Interviewer: The target is a bacterial quercetin dioxygenase-like cupin family protein: MEDAMRSIFDNFVVISPEKQVVEESNDSSLYERLGREYDGFKGHELISAYEFGEDWATWEMHPKGDEVVILLSGKVHFRLQLESGEELLTLENSGDYIIVPKGVWHTAKVDAKAGMIFITPGEGTQHKPA

The starting binder is an antibody Fv: VH: QVQLVQSGAEVKKPGASVKVSCKAFGYTFTNYDMHWVRQAPGQGLEWVGWIDPDDGETNYAQKFQGRVTMTRDTSISTAYMELSRLRSDDTAVYYCARAQTVVNFYDIWGQGTMVTVSS VL: DIQMTQSPSSVSASVGDRVTIACRASESVINFLNWYQQRPGKAPQLLIYAASRLYSGVPSRFSGSGSGTDFTLTINSLQPEDFATYYCQQYLSLPWTFGGGTKLEIK

Modelled complex:
Amino acid sequence: MEDAMRSIFDNFVVISPEKQVVEESNDSSLYERLGREYDGFKGHELISAYEFGEDWATWEMHPKGDEVVILLSGKVHFRLQLESGEELLTLENSGDYIIVPKGVWHTAKVDAKAGMIFITPGEGTQHKPA
Amino acid sequence: QVQLVQSGAEVKKPGASVKVSCKAFGYTFTNYDMHWVRQAPGQGLEWVGWIDPDDGETNYAQKFQGRVTMTRDTSISTAYMELSRLRSDDTAVYYCARAQTVVNFYDIWGQGTMVTVSS
Amino acid sequence: DIQMTQSPSSVSASVGDRVTIACRASESVINFLNWYQQRPGKAPQLLIYAASRLYSGVPSRFSGSGSGTDFTLTINSLQPEDFATYYCQQYLSLPWTFGGGTKLEIK
Repeated sequence: MEDAMRSIFDNFVVISPEKQVVEESNDSSLYERLGREYDGFKGHELISAYEFGEDWATWEMHPKGDEVVILLSGKVHFRLQLESGEELLTLENSGDYIIVPKGVWHTAKVDAKAGMIFITPGEGTQHKPA
Repeated sequence: QVQLVQSGAEVKKPGASVKVSCKAFGYTFTNYDMHWVRQAPGQGLEWVGWIDPDDGETNYAQKFQGRVTMTRDTSISTAYMELSRLRSDDTAVYYCARAQTVVNFYDIWGQGTMVTVSS
Repeated sequence: DIQMTQSPSSVSASVGDRVTIACRASESVINFLNWYQQRPGKAPQLLIYAASRLYSGVPSRFSGSGSGTDFTLTINSLQPEDFATYYCQQYLSLPWTFGGGTKLEIK
């Protein structure tokens, strides 16, 4: 509490299946460490943050759990490929959020440069071209 | 410490089958996908397929569909690749490789298993 | 399938030289591209991931660049242990495909 505040943009948070919390510096070796030090990221969650100025080049899918995406700033439209058809969800006010169900392919169109927090199950994440 | 150890070389006749094993050490076997990649003598690398050792789900390259079967035995941390109806152009070194889940690359490879198919 | 083409297929160079190896994808793979080194008789080993990220333990004389369809691996001060074959690999979509390889021979 007494230490300098940390930014989720600079330090990501890993939550273990046992609810232990580990801080991870957001540097060039981050994802190598996440793969190496967490035994395949089984049952773990990553809390991360990114800014986006452009539409995503890929679709993403998390096969092992739901993802929460929280808007901090800007405006984005998420496209989710549900079995019932594609759904478009707009995040435009700070604090707006969505839940991306496990197994659902999603991508984002960025209307205004957006900062977002992601709470992501990480394990087995896949990509495909948008 | 982390390693993949494959079964020994095989010599087979055309039309036979071969089953190559890949035993994992030093990590939780079910937490990473296992890929199989082959290399014909003097040639490049060719993807054969992968297995999720947790639930046994597989994905095979189209050219091997119907001839390859990937399985695993989680009690001994071992993945298997069986290739049937062998022909001379299946002569290759067959590698197993662990795929990282957060970023996608092969960080640990087995030593390779030479399969020679000759008439 | 995404086809990966490497050039040249082989190159001879001297210790200390700068060598570049090209990899071209048949369609954009964005930055979903890895480089592997394979020494004779050994399994491949990762050098570069995400087009430009140096894998832990790989010497800094190796570097990767490019995006989209055109990628380059550079070795800036060739050492005797760099005698090997180098492969690019795309991992954007299955099947994950490799380039045909570039054999580097040290004179």

Its heavy chain is HC and its light chain LC, each numbered sequentially. Where does it sit on the target?

Designer: It covers a helical stretch that includes target Tyr31, Glu32, Leu34 and Gly35, and the loop from Asp39 to Lys42. The site extends to target Ser28, Ala57, Thr58, Pro63, Lys64 and the run from Gly122 to Pro129. All the structures and binding effects here are predicted by computation, and none is measured.

Interviewer: What happens with HC Val102→Met and HC Val103→Ala?

Designer: Both valines lie in CDR-H3 against target Tyr31, and HC Val102 also meets target Leu34 and Phe41. The mutant comes out ahead in the prediction and becomes the running best. HC Met102 keeps those contacts and adds target Gly35 and Gly122, while HC Ala103 only grazes target Tyr31 and Glu32. The longer, flexible methionine may fill this hydrophobic patch better, though either swap could be responsible.

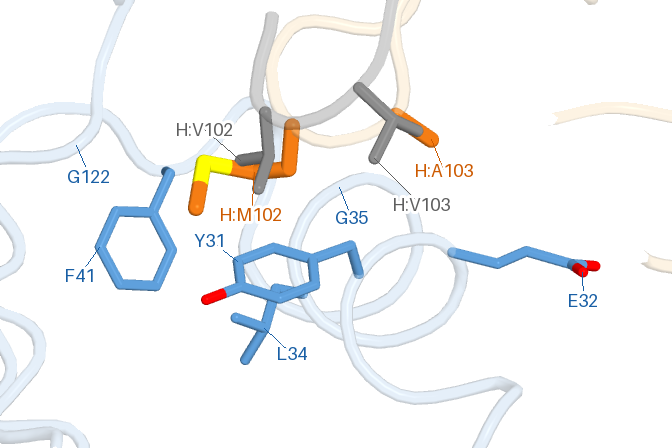
HC Val102→Met and Val103→Ala, with old side chains gray, new ones orange, and target residues including Tyr31, Leu34 and Phe41 blue. The close-ups each come from a single predicted structure, whose polar contacts are dashed; the discussion ignores those that don't recur across predictions.

Interviewer: And HC Asn31→His with HC Tyr32→Pro?

Designer: In CDR-H1, HC Asn31 hydrogen-bonds to target Asp39 and touches Lys42. HC Tyr32 rests on target Asp39 and Gly40, bonding to the glycine's backbone. These swaps are predicted to destabilize the complex severely. The mutant cannot be placed reliably, so I can only infer that the loop loses its hydrogen bonds or that proline distorts it.

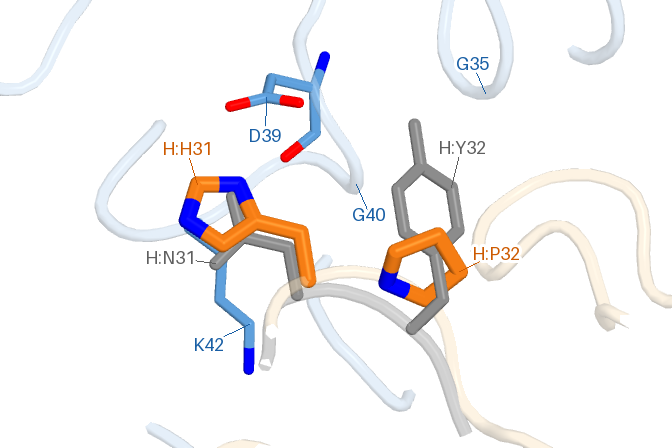
HC Asn31→His and Tyr32→Pro beside target Asp39, Gly40 and Lys42.

Interviewer: What about HC Tyr32→Gln, HC Met102→Ala, HC Ala103→Ile and LC Leu92→Trp together?

Designer: The tyrosine holds target Asp39 and Gly40, the methionine fills the hydrophobic patch, the alanine skims its edge, and the CDR-L3 leucine touches target Pro129. This mutant falls far behind in the prediction, with no dependable structure. Cutting methionine back to alanine plausibly leaves a cavity, but the four effects cannot be separated.

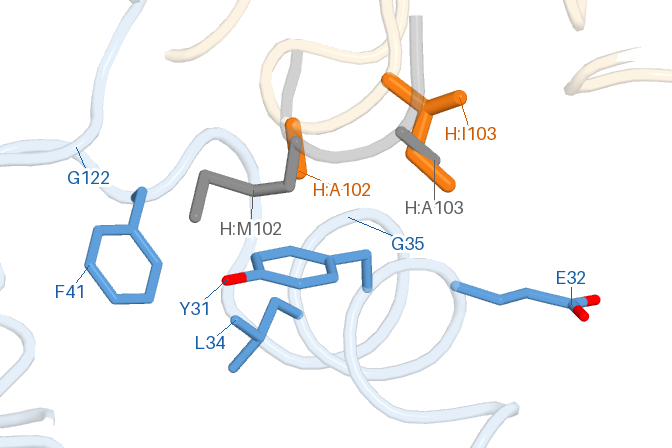
HC Met102→Ala and Ala103→Ile near target Tyr31, Leu34 and Phe41.

Interviewer: How does HC Tyr32→Phe fare with HC Ala103→Tyr?

Designer: HC Tyr32 bonds to the backbone of target Gly40, and HC Ala103 lies just within reach of target Tyr31 and Glu32. A large destabilization is predicted, and the binding geometry is uncertain. Phenylalanine lacks the hydrogen-bonding hydroxyl, and a ring at HC 103 may crowd the helix. Either could matter.

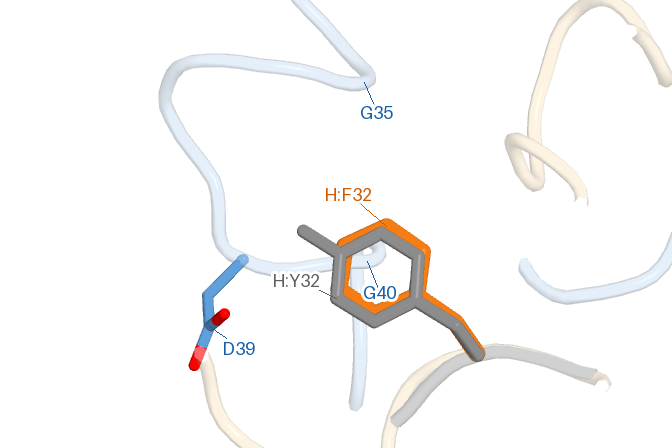
HC Tyr32→Phe with target Gly35, Asp39 and Gly40.

Interviewer: What does HC Gln100→Asn do alone?

Designer: This CDR-H3 glutamine leans on target Gly35. The swap is predicted to stabilize the complex and joins the running best. Asparagine keeps that contact and hydrogen-bonds to the backbone of target Glu32. Elsewhere, HC Thr101 gains a backbone-to-backbone bond with target Gly124, HC Phe105 meets target Glu32, and LC Tyr49 bonds to the backbone of target Ser28. An amide one carbon shorter seems to let the loop settle closer.

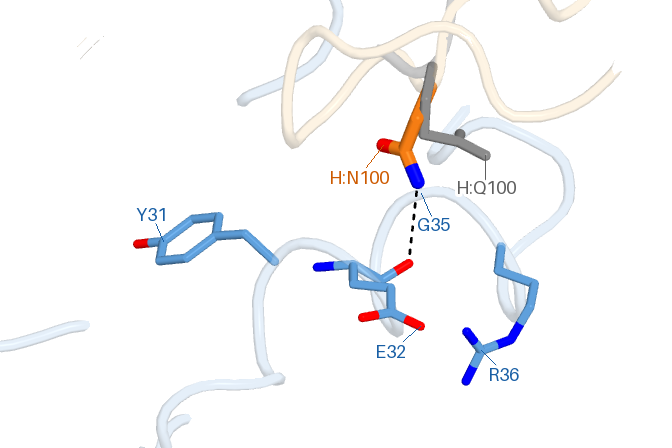
HC Gln100→Asn beside target Glu32 and Gly35.

Interviewer: And HC Met102→Leu with LC Arg53→Ile?

Designer: The methionine occupies the patch around target Leu34 and Phe41, while the arginine, in CDR-L2, touches target Ser28. The prediction is about level, so the running best stays. Both new residues keep the old contacts, although HC Thr101 loses its bonds to target Gly40 and Gly124, and LC Tyr49 its bond to target Ser28. Leucine appears a tolerable hydrophobic substitute in this pairing.

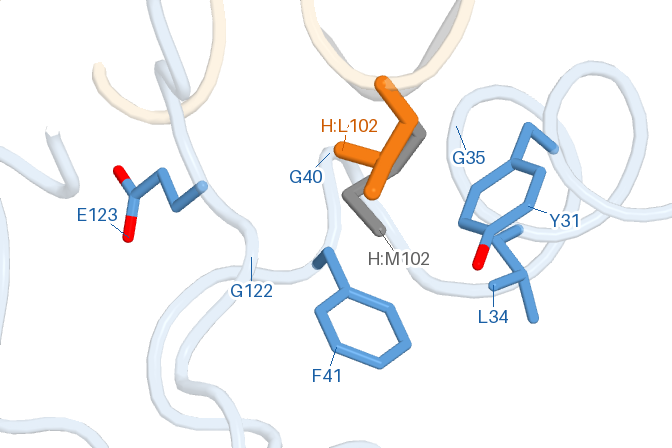
HC Met102→Leu among target Tyr31, Leu34, Phe41 and Gly122.

Interviewer: What about HC Asp33→Tyr?

Designer: That CDR-H1 aspartate has no lasting contact with the target. The mutant comes out ahead in the prediction and is carried forward. The tyrosine brushes target Pro63 and Lys64, and HC Thr101 now rests against target Gly40. The ring may fill some spare room, but such light contacts do not fully explain the gain.

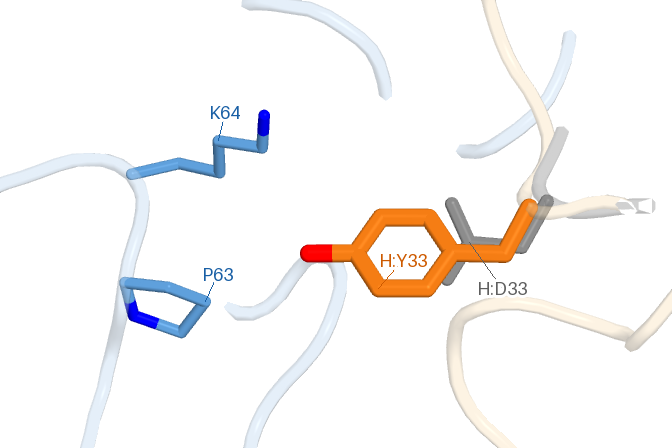
HC Asp33→Tyr near target Pro63 and Lys64.

Interviewer: And HC Thr101→Val?

Designer: This CDR-H3 threonine touches target Gly40 and Glu123 and hydrogen-bonds to the backbones of Gly40 and Gly124. Valine is predicted to destabilize the complex. It preserves the packing but loses both bonds, even as HC Tyr33 reaches target Gly124 and HC Asp55 forms a salt bridge with target Lys64. Since valine is nearly threonine's shape, the missing hydroxyl is the likely cause.

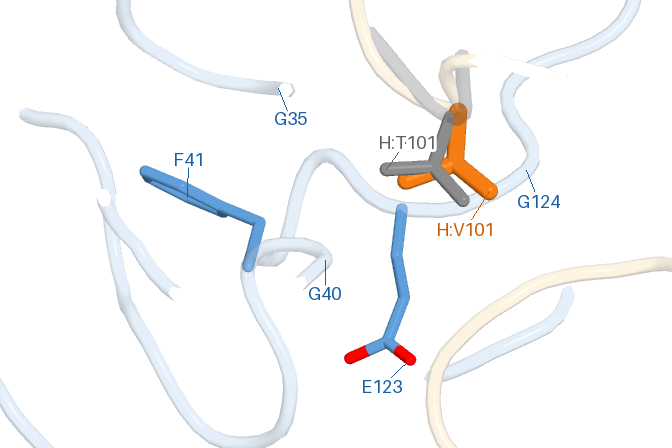
HC Thr101→Val with target Gly40, Glu123 and Gly124.

Interviewer: How about HC Asn100→Asp with LC Arg53→Ile?

Designer: The asparagine bonds to the backbone of target Glu32 and touches Gly35, and the arginine meets target Ser28. Predicted stability hardly changes, and neither swap is kept. Isoleucine still meets Ser28, while aspartate loses the hydrogen bond and only skims the helix. The contacts do not explain why that loss costs so little.

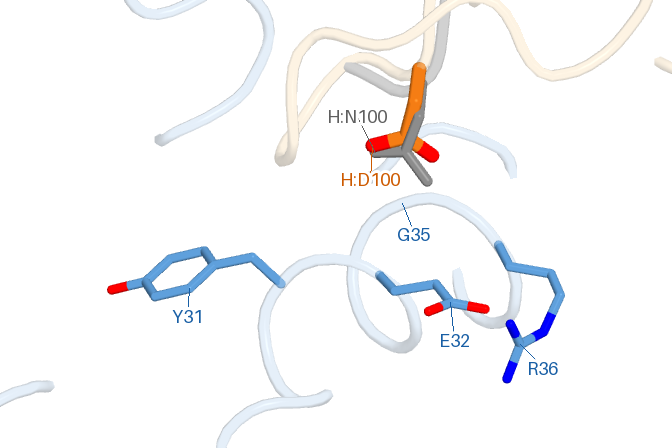
HC Asn100→Asp beside target Tyr31, Glu32, Gly35 and Arg36.

Interviewer: What comes of HC Tyr32→Glu and LC Tyr55→Leu?

Designer: HC Tyr32 now bonds to the backbones of target Gly35 and Gly40 while lying against Asp39. LC Tyr55, in CDR-L2, rests on target Glu32. The pair lands far behind in the prediction. Glutamate holds only Gly40, and leucine still touches Glu32. LC Ser56 gains a bond to target Glu32, but HC Asn100 loses its own, and HC Thr101 loses its bond to target Gly124. A negative charge near target Asp39 is probably unfavorable, though the leucine may contribute.

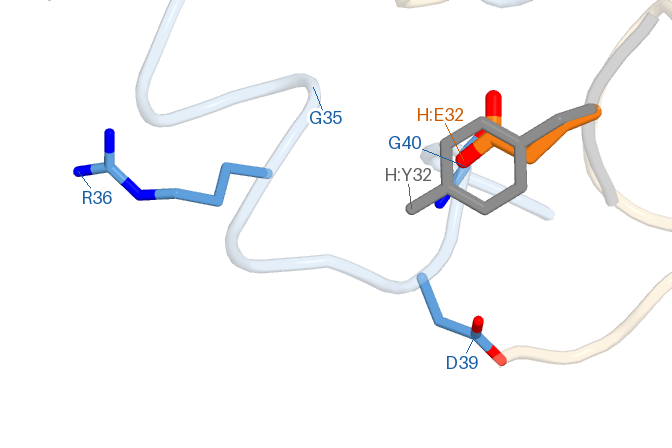
HC Tyr32→Glu near target Gly35, Asp39 and Gly40.

Interviewer: And HC Met102→Ile with LC Tyr55→Leu?

Designer: The methionine sits in the hydrophobic patch and the tyrosine against target Glu32. This mutant comes out behind in the prediction. Both replacements keep their partners, and LC Ser56 again bonds to target Glu32. However, HC Tyr32 and Asn100 lose their bonds to the helix backbone, and HC Thr101 no longer presses on target Gly40. Isoleucine's branching near the backbone might shift the loop, or LC 55 may need a ring.

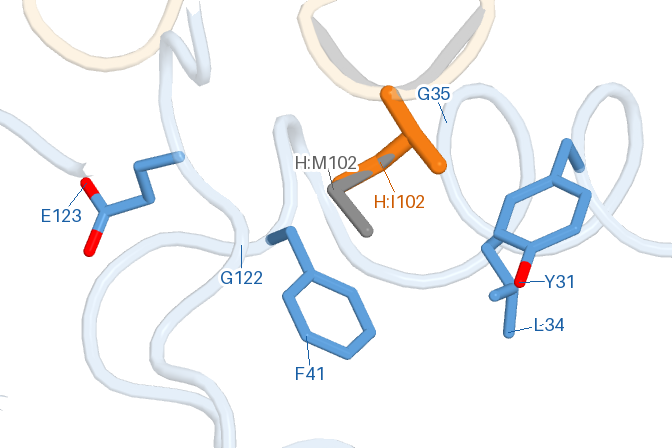
HC Met102→Ile among target Tyr31, Leu34 and Phe41.

Interviewer: What about LC Arg53→Ile with LC Ser93→Asp?

Designer: The arginine contacts target Ser28, and the CDR-L3 serine scarcely reaches target His127 and Pro129. Together the swaps are predicted to stabilize the complex, and both enter the running best. Isoleucine keeps Ser28, and aspartate settles against Pro129. The isoleucine appeared earlier in level mutants, which hints that the aspartate's firmer contact helps, but neither swap is seen alone.

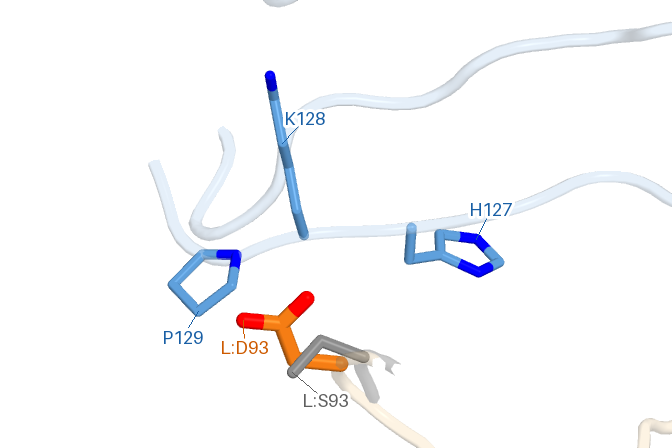
LC Ser93→Asp beside target His127, Lys128 and Pro129.

Interviewer: And HC Tyr106→Leu?

Designer: This CDR-H3 tyrosine makes no sustained contact with the target. The mutant roughly ties in the prediction, leaving the running best unchanged. Leucine makes none either, which probably explains the indifference.

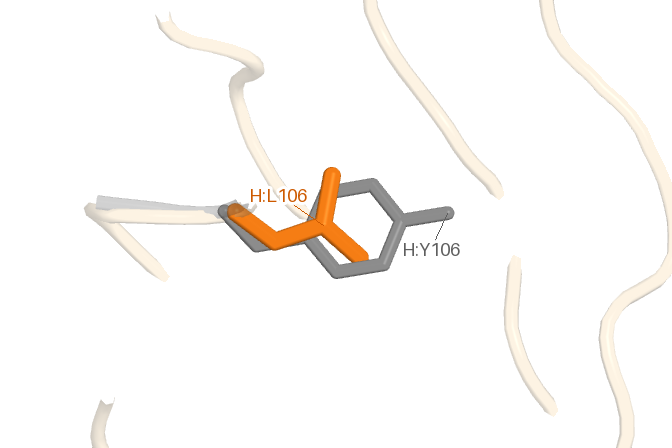
HC Tyr106→Leu, with no target residue near enough to draw.

Interviewer: What happens with HC Asn31→Arg and HC Ala103→Glu?

Designer: The asparagine bonds to both the side chain and backbone of target Asp39, and the alanine now sits against target Tyr31. The prediction puts this mutant far behind. Arginine trades those bonds for a salt bridge to Asp39, and glutamate still touches Tyr31. HC Asp55 gains a salt bridge to target Lys64, but LC Phe32 leaves target Thr58 and LC Tyr49 loses a bond to target Glu32. One or both longer, charged side chains may push the light chain out of position.

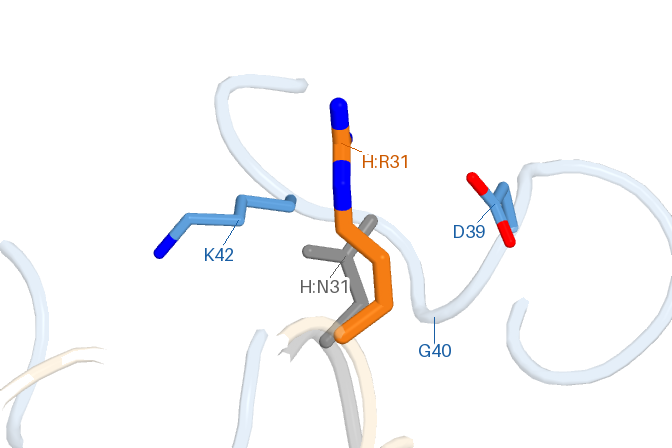
HC Asn31→Arg with target Asp39, Gly40 and Lys42.

Interviewer: How do HC Phe105→Ile, HC Tyr106→Leu, LC Tyr55→Phe and LC Leu94→Glu fare together?

Designer: HC Phe105 and LC Tyr55 both lie against target Glu32, while the other two have no regular partner. The combination is predicted to stabilize the complex and becomes the running best. LC Phe55 keeps its contact, HC Ile105 only grazes Glu32, and HC Leu106 and LC Glu94 remain unengaged. HC Asp55 forms a salt bridge with target Lys64. HC Thr101 exchanges its earlier bonds for packing against target Gly124 and a different bond to that backbone. The benefit may be an indirect resettling, and no single swap can claim it.

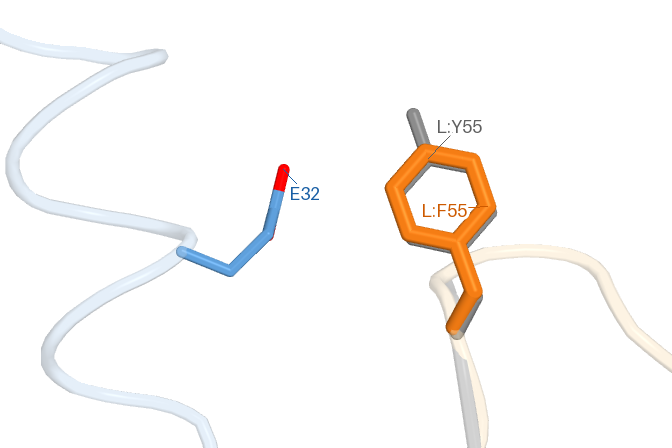
LC Tyr55→Phe beside target Glu32.

Interviewer: And HC Tyr32→Lys?

Designer: The tyrosine covers target Asp39 and Gly40 and bonds to the backbones of Gly35 and Gly40. Lysine comes out behind in the prediction. It retains the packing but makes neither bond, and no salt bridge to Asp39 appears. This spot seems to value a well-placed hydroxyl on a rigid ring above an opposite charge.

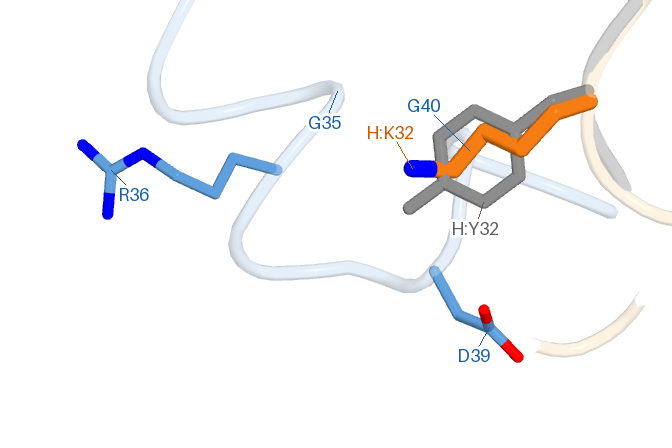
HC Tyr32→Lys near target Gly35, Asp39 and Gly40.

Interviewer: Which design is best overall?

Designer: It is this one: VH: QVQLVQSGAEVKKPGASVKVSCKAFGYTFTNYYMHWVRQAPGQGLEWVGWIDPDDGETNYAQKFQGRVTMTRDTSISTAYMELSRLRSDDTAVYYCARANTMANILDIWGQGTMVTVSS VL: DIQMTQSPSSVSASVGDRVTIACRASESVINFLNWYQQRPGKAPQLLIYAASILFSGVPSRFSGSGSGTDFTLTINSLQPEDFATYYCQQYLDEPWTFGGGTKLEIK

It carries HC Asp33→Tyr, Gln100→Asn, Val102→Met, Val103→Ala, Phe105→Ile and Tyr106→Leu, with LC Arg53→Ile, Tyr55→Phe, Ser93→Asp and Leu94→Glu. It comes out far ahead of the start in the prediction, and its interface is modelled with confidence.

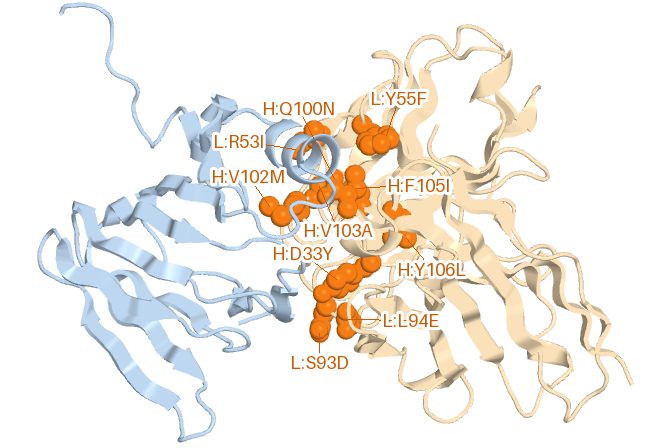
The whole final complex, with the target pale blue, the binder pale orange and the changed side chains as orange spheres.

Interviewer: So what does this target want from a binder?

Designer: The predictions favor neutral polar side chains that reach its exposed backbone: HC Asn31 at target Asp39, HC Tyr32 at target Gly35 and Gly40, HC Asn100 at target Glu32, and HC Thr101 at target Gly124. For the patch of target Tyr31, Leu34 and Phe41, they favor methionine, or perhaps leucine, at HC 102, beside a small residue at HC 103.

Around that core, the favored design has HC Tyr33 against target Lys64 and CDR-H2 aspartates paired with target Lys42 and Lys64. It also has a ring at LC 55 over target Glu32 and LC Asp93 against target Pro129, though those rest on combined swaps.

The clearest things to avoid are lysine at HC 32 and valine at HC 101, each predicted to destabilize the complex alone. Every mutant that replaces HC Asn31 or Tyr32, enlarges HC Ala103 or puts leucine at LC 55 also falls behind, though mostly with shared blame. In these predictions, a new salt bridge does not reliably make up for lost hydrogen bonds to the target's backbone.